The target is a transcriptional regulator from Minhovirus, possibly a single domain of it: MNKERAELLRRFWTAMDVLIEEQKTTISKVVGNNISLAKQKELNPTLDRMRLFAERLNLNFTEYLTKITNEMEKINDSKR

The starting binder is a nanobody (VHH): EVQLQESGGGLVQAGGSLRLSCAASGSISSFKYVGWYRQAPGKQREVVAVISSSGFELYVDSVKGRFTISRDNAKNTVYLQMNSLKPEDTAVYYCNVATGTPSGESEWGKGTLVTVSS

Folding the sequences together gives this model.
């Protein structure tokens, strides 16, 4: 896994922690399998799994994609 | 108000490759994400791959490792590189913003047909 993908995954899972906290749930309830990799911010999700994440976060898929992208953009440490 | 147009489909033998293009009328950097979708005869349209404005590529299991979504901001174009094609990949392929659509009749283009022969 290249450095760019690893950084995107870290931002993705950091963003997921925000959404999980907002929904007052747990990473275990949302992710199910491979929770250790998700907590380490290394789990590479597929769209199939992300549909399940959205459902468990009480979001439709489009709303979820928008929220996760917005949160990932906030986490991006721009060099500016 | 941004319009997306698909191209690049065709007939290809199993194991072959195709590259689909999704040309945008406006800057693609203004989209949070763009998705490729496909609809096989008699089936519902399904998502295949998504790419975010930050370059985060996401795939369904059935195409992961074979398909690559990418974007070229200079050309206002999103691509789907399809390798190791299988007959079950036969479908009409569409691109659209992944921010949801109203009813299924609006915001979808005609798509581009991909036929994979055995």
């Amino acid at each position: 896994m290249n450095k760019e993908r690893a950084e995107l995954l870290r931002r993705f899972w950091t963003a997921m922690d925000v959404l999980i906290e907002e929904q007052k749930t747990t990473i275990s309830k949302v992710v199910g399998n491979n929770i250790s990799l998700a907590k380490q911010k290394e789990l590479n999700p597929t769209l199939d799994r992300m549909r399940l994440f959205a459902e468990r976060l009480n979001l439709n898929f489009t709303e979820y994609l928008t929220k996760i992208t917005n949160e990932m953009e906030k986490i991006n440490d721009s060099k500016r | 108000e941004v319009q997306l147009q698909e191209s690049g489909g065709g007939l290809v033998q199993a194991g072959g490759s195709l590259r689909l293009s999704c040309a945008a009328s406006g800057s693609i950097s203004s989209f949070k994400y763009v998705g490729w979708y496909r609809q096989a005869p008699g089936k519902q349209r399904e998502v295949v791959a998504v790419i975010s404005s930050s370059g985060f590529e996401l795939y369904v299991d059935s195409v992961k490792g074979r398909f690559t979504i990418s974007r070229d901001n200079a050309k206002n174009t999103v691509y789907l590189q399809m390798n190791s094609l299988k007959p079950e990949d036969t479908a009409v392929y569409y691109c659209n913003v992944a921010t949801g659509t109203p009813s299924g009749e609006s915001e979808w283009g005609k798509g581009t047909l991909v036929t994979v022969s055995s």

Residues are numbered sequentially along each chain, without an antibody scheme. The site is mostly helical. Binder Phe56, in CDR2, sits against target Arg5, Leu8, Leu9, Phe12 and Met72, while binder Val47, Val50, Leu58 and Val60 gather around target Leu47. CDR1 meets the target's helical stretch from Leu65 to Glu73.

All structures and binding effects here are computed and still need experimental confirmation. Each mutant is built on, and compared with, the best design so far, called the template.

## Position 99

Thr99 to Asp, in CDR3, is predicted to bind far worse. The threonine only grazes target Thr66, and the mutant has no reliable placement on the target. So light a contact does not explain the loss, though the new charge may be unwelcome.

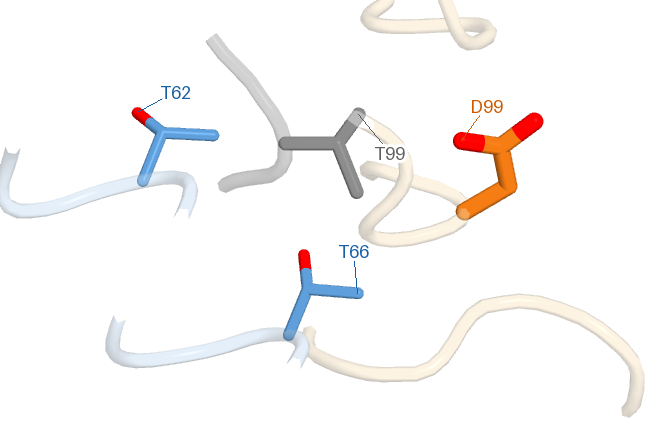
Thr99 to Asp, overlaid on the template's pose near target Thr62 and Thr66, with the old side chain gray, the new one orange and target residues blue. Dashes in these pictures mark polar contacts in a single prediction; the text goes by what most predictions agree on, which may be fewer bonds.

## Positions 56 and 57

With Phe56 to Leu and Glu57 to Thr, both in CDR2, the modelled interface deteriorates sharply. In the template, the ring covers a largely hydrophobic patch and Glu57 makes a backbone hydrogen bond to target Arg5. No convincing complex remains, and the two effects cannot be separated.

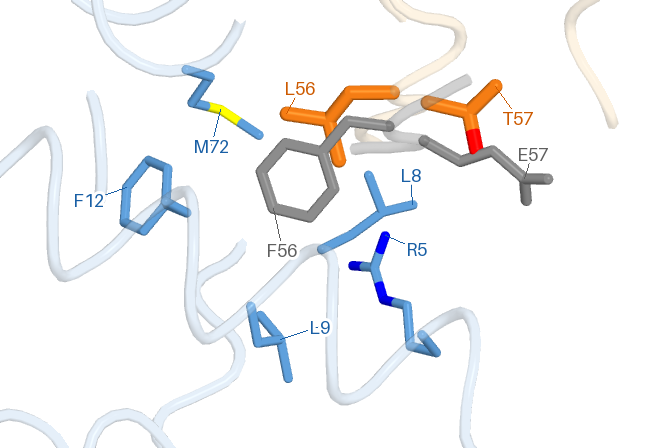
Phe56 to Leu and Glu57 to Thr, with target Arg5, Leu8, Leu9, Phe12 and Met72.

## Positions 53 and 56

Ser53 to Glu with Phe56 to Leu, again in CDR2, is predicted to be very damaging. The binding geometry becomes uncertain. Ser53 lightly touches target Glu73, so a glutamate could add charge repulsion to the loss of the ring.

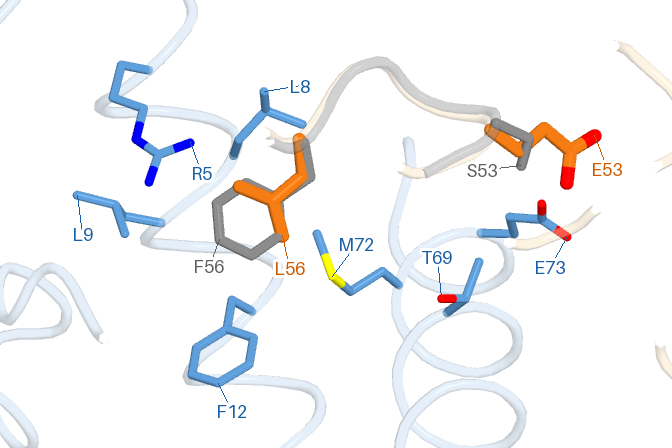
Ser53 to Glu and Phe56 to Leu, overlaid on the template's pose near target Leu8, Phe12, Met72 and Glu73.

## Positions 98 and 100

Ala98 to Phe and Gly100 to Phe are together expected to hurt badly. Neither original CDR3 residue holds a steady target contact, and the mutant cannot be placed reliably. Two bulky rings may distort the loop, but the contacts offer no explanation.

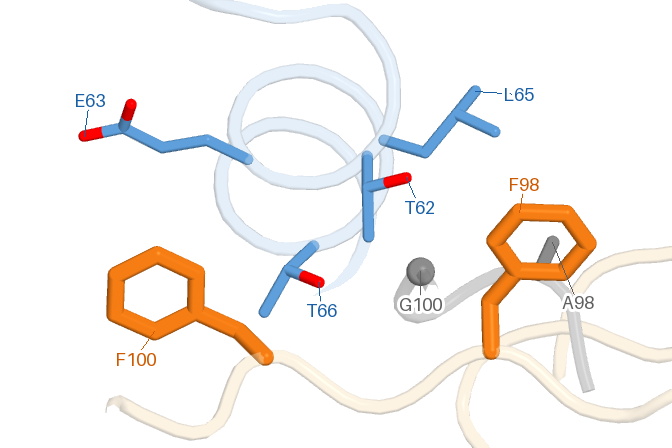
Ala98 to Phe and Gly100 to Phe, overlaid on the template's pose beside target Thr62, Glu63, Leu65 and Thr66.

## Position 56

Phe56 to Gly is predicted to bind worse. Glycine keeps none of the ring's contacts around target Phe12 and Met72, and the nanobody adopts a different pose. This suggests that the ring helps set the binder's orientation.

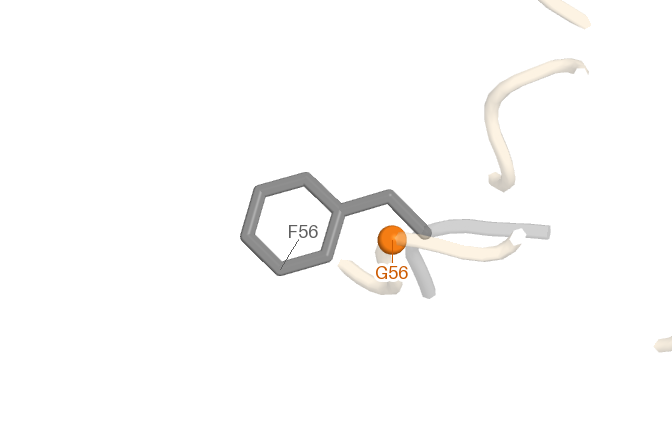
Phe56 to Gly, with the template binder overlaid on the new pose.

## Positions 33 and 56

The modelled interface deteriorates with Tyr33 to Ile in CDR1 and Phe56 to Leu in CDR2. Ile33 still contacts target Leu65, and binder Ser52 gains target Thr69. Leu56 keeps target Phe12 and Met72 but loses Arg5, Leu8 and Leu9. That reduced coverage is a plausible cause, although this mutant does not isolate it.

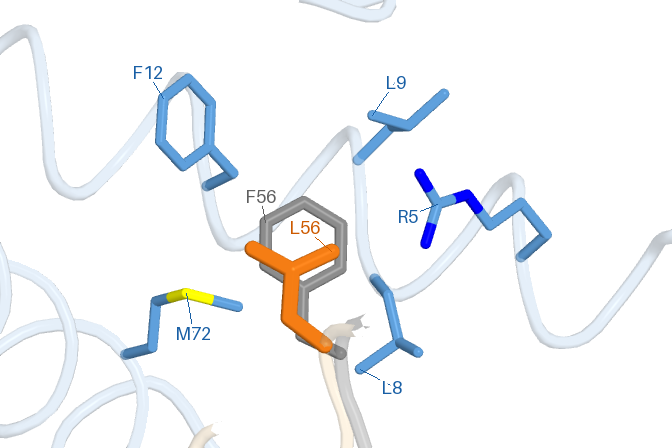
Phe56 to Leu, with target Arg5, Leu8, Leu9, Phe12 and Met72.

## Position 52

Ser52 to His, in CDR2, is predicted to be highly damaging. The serine has no persistent target contact, yet histidine leaves the complex poorly defined. Its rigid, polar ring may fit badly here.

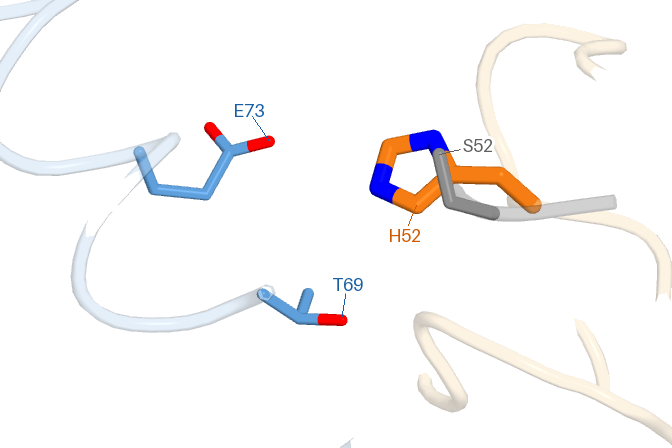
Ser52 to His, near target Thr69 and Glu73.

## Position 59

Tyr59 to Ser, in CDR2, is expected to hurt greatly. Tyr59 shares a backbone-to-backbone hydrogen bond with target Leu47. Serine could in principle do the same, but no dependable pose emerges, so the aromatic side chain may support the local structure.

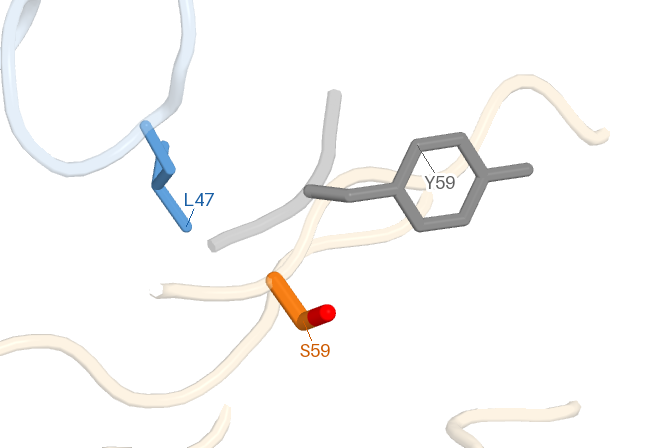
Tyr59 to Ser, beside target Leu47.

## Positions 33 and 58

Combining Tyr33 to Lys with Leu58 to Ile gives a mutant predicted to bind far worse. In the template, Tyr33 rests on target Leu65, and Leu58, in CDR2, on target Leu47 and Met50. The mutant's placement is unresolved. Either a charge beside a hydrophobic residue or the altered branching could be responsible.

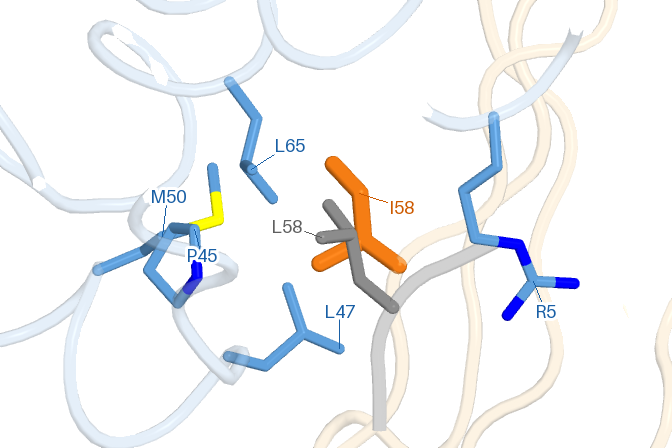
Leu58 to Ile, with target Arg5, Pro45, Leu47, Met50 and Leu65.

## Position 59 again

Tyr59 to Phe is predicted to bind worse. The backbone bond with target Leu47 survives, but binder Glu57 loses its backbone bond to target Arg5. The loss is milder than with serine, suggesting that ring and hydroxyl both help position this strand.

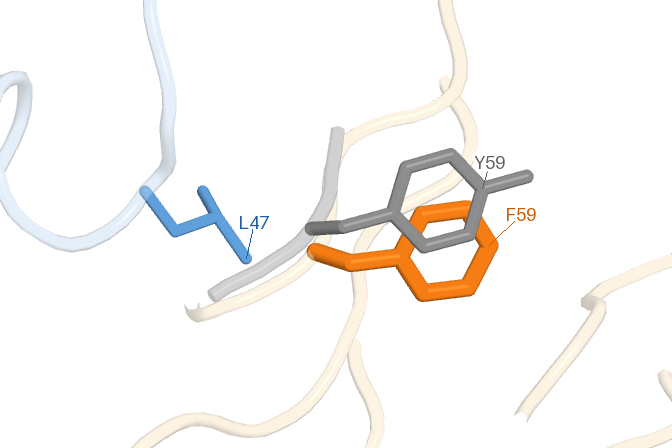
Tyr59 to Phe, beside target Leu47.

## Position 50

With Val50 to Ala, in CDR2, the modelled interface improves. Alanine touches target Leu47 more lightly than valine does, while binder Phe56 gains target Pro45. The smaller side chain may let CDR2 settle closer. This mutant becomes the template.

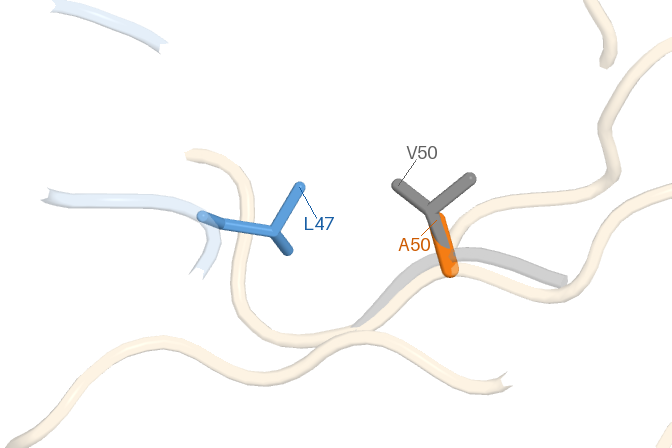
Val50 to Ala, beside target Leu47.

## Position 58

Leu58 to Ile, now alone, is predicted to be severely damaging. Leucine lies against target Leu47 and Met50, whereas the mutant finds no trustworthy pose. Since size and hydrophobicity hardly change, branching next to the backbone is the likely problem.

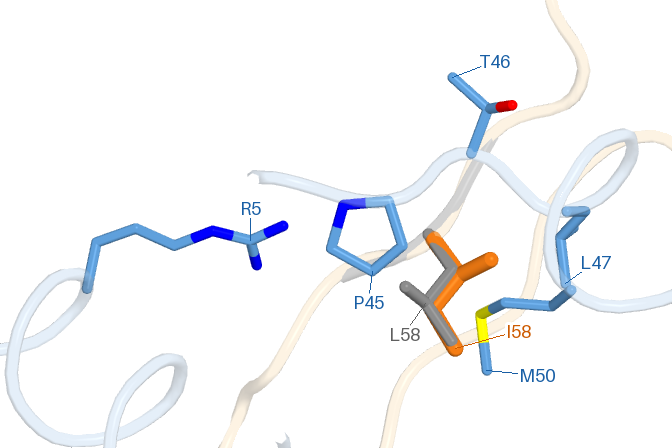
Leu58 to Ile, overlaid on the template's pose near target Pro45, Leu47 and Met50.

## Positions 32 and 33

Lys32 to Leu with Tyr33 to Ile, both in CDR1, is expected to help. Leu32 keeps the contact with target Thr69 but gives up lysine's hydrogen bond to Asn70 and salt bridge with Glu73. Ile33 only brushes target Leu65 and Thr69. Binder Ser54 gains a hydrogen bond to target Glu73, which may offset the lost polar contacts. Neither mutation can be credited alone, and both enter the template.

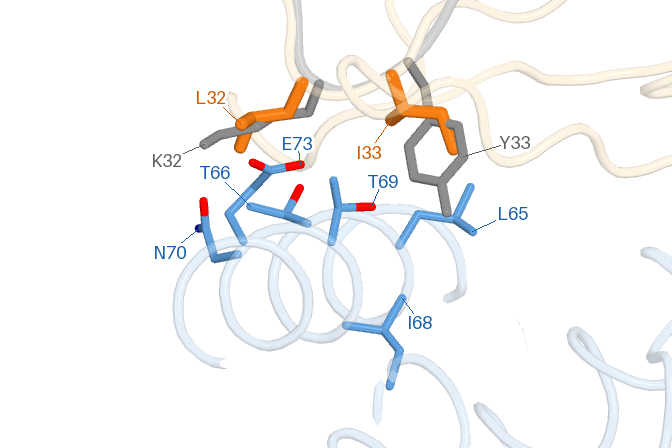
Lys32 to Leu and Tyr33 to Ile, with target Leu65, Thr69, Asn70 and Glu73.

## Position 56 again

Phe56 to Leu on its own is predicted to bind far worse. The ring spans target Arg5, Leu8, Leu9, Phe12, Pro45 and Met72, and without it the pose is uncertain. Leucine is probably too small for this broad patch, consistent with the earlier double mutants that contain it.

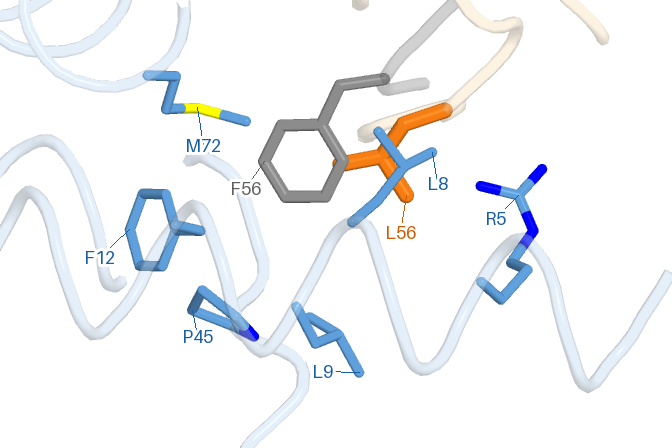
Phe56 to Leu, with target Arg5, Leu8, Leu9, Phe12, Pro45 and Met72.

## Positions 52 and 54

Ser52 to Leu and Ser54 to Arg, in CDR2, give a mutant predicted to bind better. Leu52 extends a light contact with target Thr69 to Met50, Leu65 and Ile68. Arg54 trades serine's hydrogen bonds to target Arg11 and Glu73 for salt bridges with Glu73 and Asp77, and lies against Arg11 despite their like charges.

Elsewhere, binder Leu32, Ile33 and Val47 gain packing against target Glu73, Thr69 and Phe61 respectively, while binder Val60 loses target Leu47. Charge pairing and added hydrophobic contact may both contribute. Both mutations are carried forward.

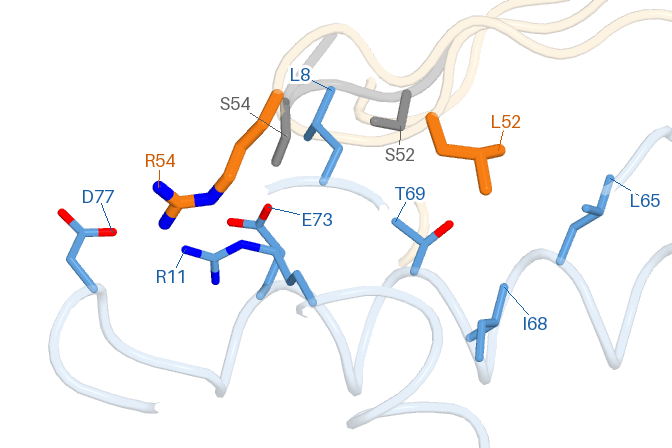
Ser52 to Leu and Ser54 to Arg, with target Arg11, Leu65, Ile68, Thr69, Glu73 and Asp77.

## Position 53

Ser53 to Thr is predicted to be tolerated, with no clear gain. Threonine keeps the hydrogen bond to target Glu73 and shifts its packing to Met72, and binder Leu52 sits more firmly on target Leu65. Binder Arg54, however, loses its contact with target Arg11 and its salt bridge with Asp77. These changes may cancel, and the template keeps Ser53.

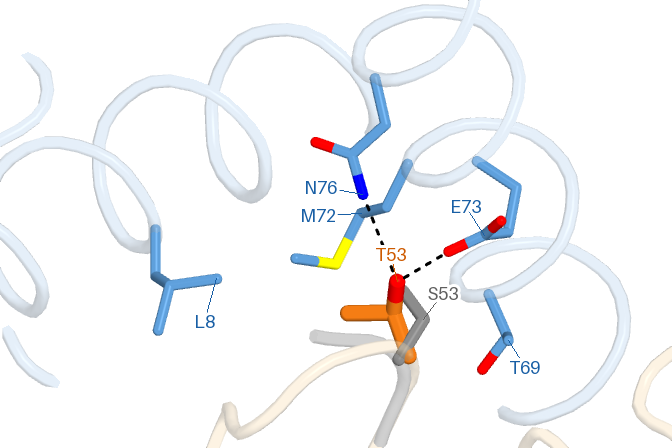
Ser53 to Thr, near target Thr69, Met72 and Glu73.

## Positions 57 and 58

With Glu57 to Ile and Leu58 to Asp, the modelled interface deteriorates drastically. The template has a backbone bond from Glu57 to target Arg5, and Leu58 against target Pro45, Leu47 and Met50. The mutant has no credible pose. A carboxylate in that hydrophobic patch is probably costly, though Ile57 may also contribute.

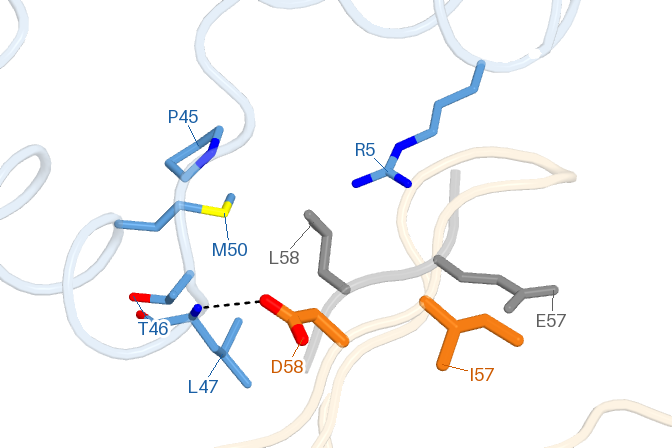
Glu57 to Ile and Leu58 to Asp, with target Arg5, Pro45, Leu47 and Met50.

## Positions 54 and 100

Arg54 to Val with Gly100 to Arg leaves predicted binding about the same. Val54 gives up the salt bridges and contacts target Leu8, Arg11, Met72 and Glu73. Where glycine skims target Thr66, Thr69 and Asn70, Arg100 forms a salt bridge with target Glu73, possibly compensating. Other packing is both gained and lost, and neither mutation is kept.

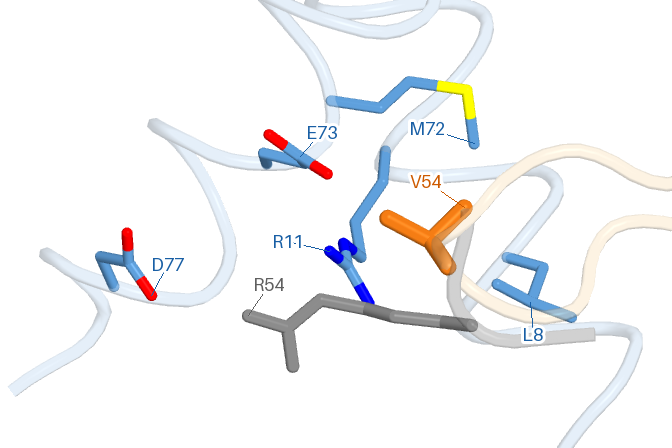
Arg54 to Val, with target Leu8, Arg11, Met72, Glu73 and Asp77.

## The resulting design

The best design overall is: EVQLQESGGGLVQAGGSLRLSCAASGSISSFLIVGWYRQAPGKQREVVAAILSRGFELYVDSVKGRFTISRDNAKNTVYLQMNSLKPEDTAVYYCNVATGTPSGESEWGKGTLVTVSS

It carries Lys32 to Leu, Tyr33 to Ile, Val50 to Ala, Ser52 to Leu and Ser54 to Arg. It is predicted to bind far better than the starting nanobody, with a confidently modelled interface.

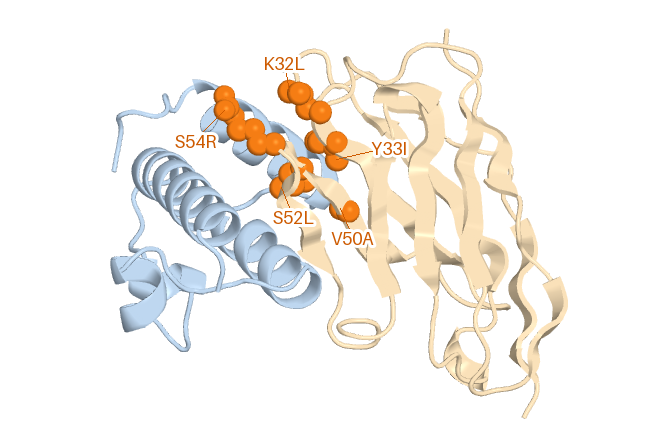
The whole final complex, with the target pale blue, the binder pale orange and side chains that differ from the start as orange spheres.

The predictions favor an interface carried by CDR2. Binder position 56 suits phenylalanine, spread across the patch around target Phe12, and position 58 suits leucine, against target Leu47 and Met50. Tyrosine is preferred at 59, where the backbone pairs with target Leu47, and the smaller alanine is preferred to valine at 50.

Along target Leu65 to Asp77, the predictions favor aliphatic Leu32 and Ile33 as a pair, and Leu52 together with Arg54. Target Glu73 has a polar partner in every template, though the partner varies. Binder position 53 accepts serine or threonine, and 54 accepts valine when accompanied by Arg100.

They disfavor shrinking binder Phe56, isoleucine at 58, serine or phenylalanine at 59, histidine at 52 and aspartate at 99. Acids at 53 or 58, lysine at 33 and bulky rings at 98 and 100 also look best avoided, although that evidence comes only from double mutants.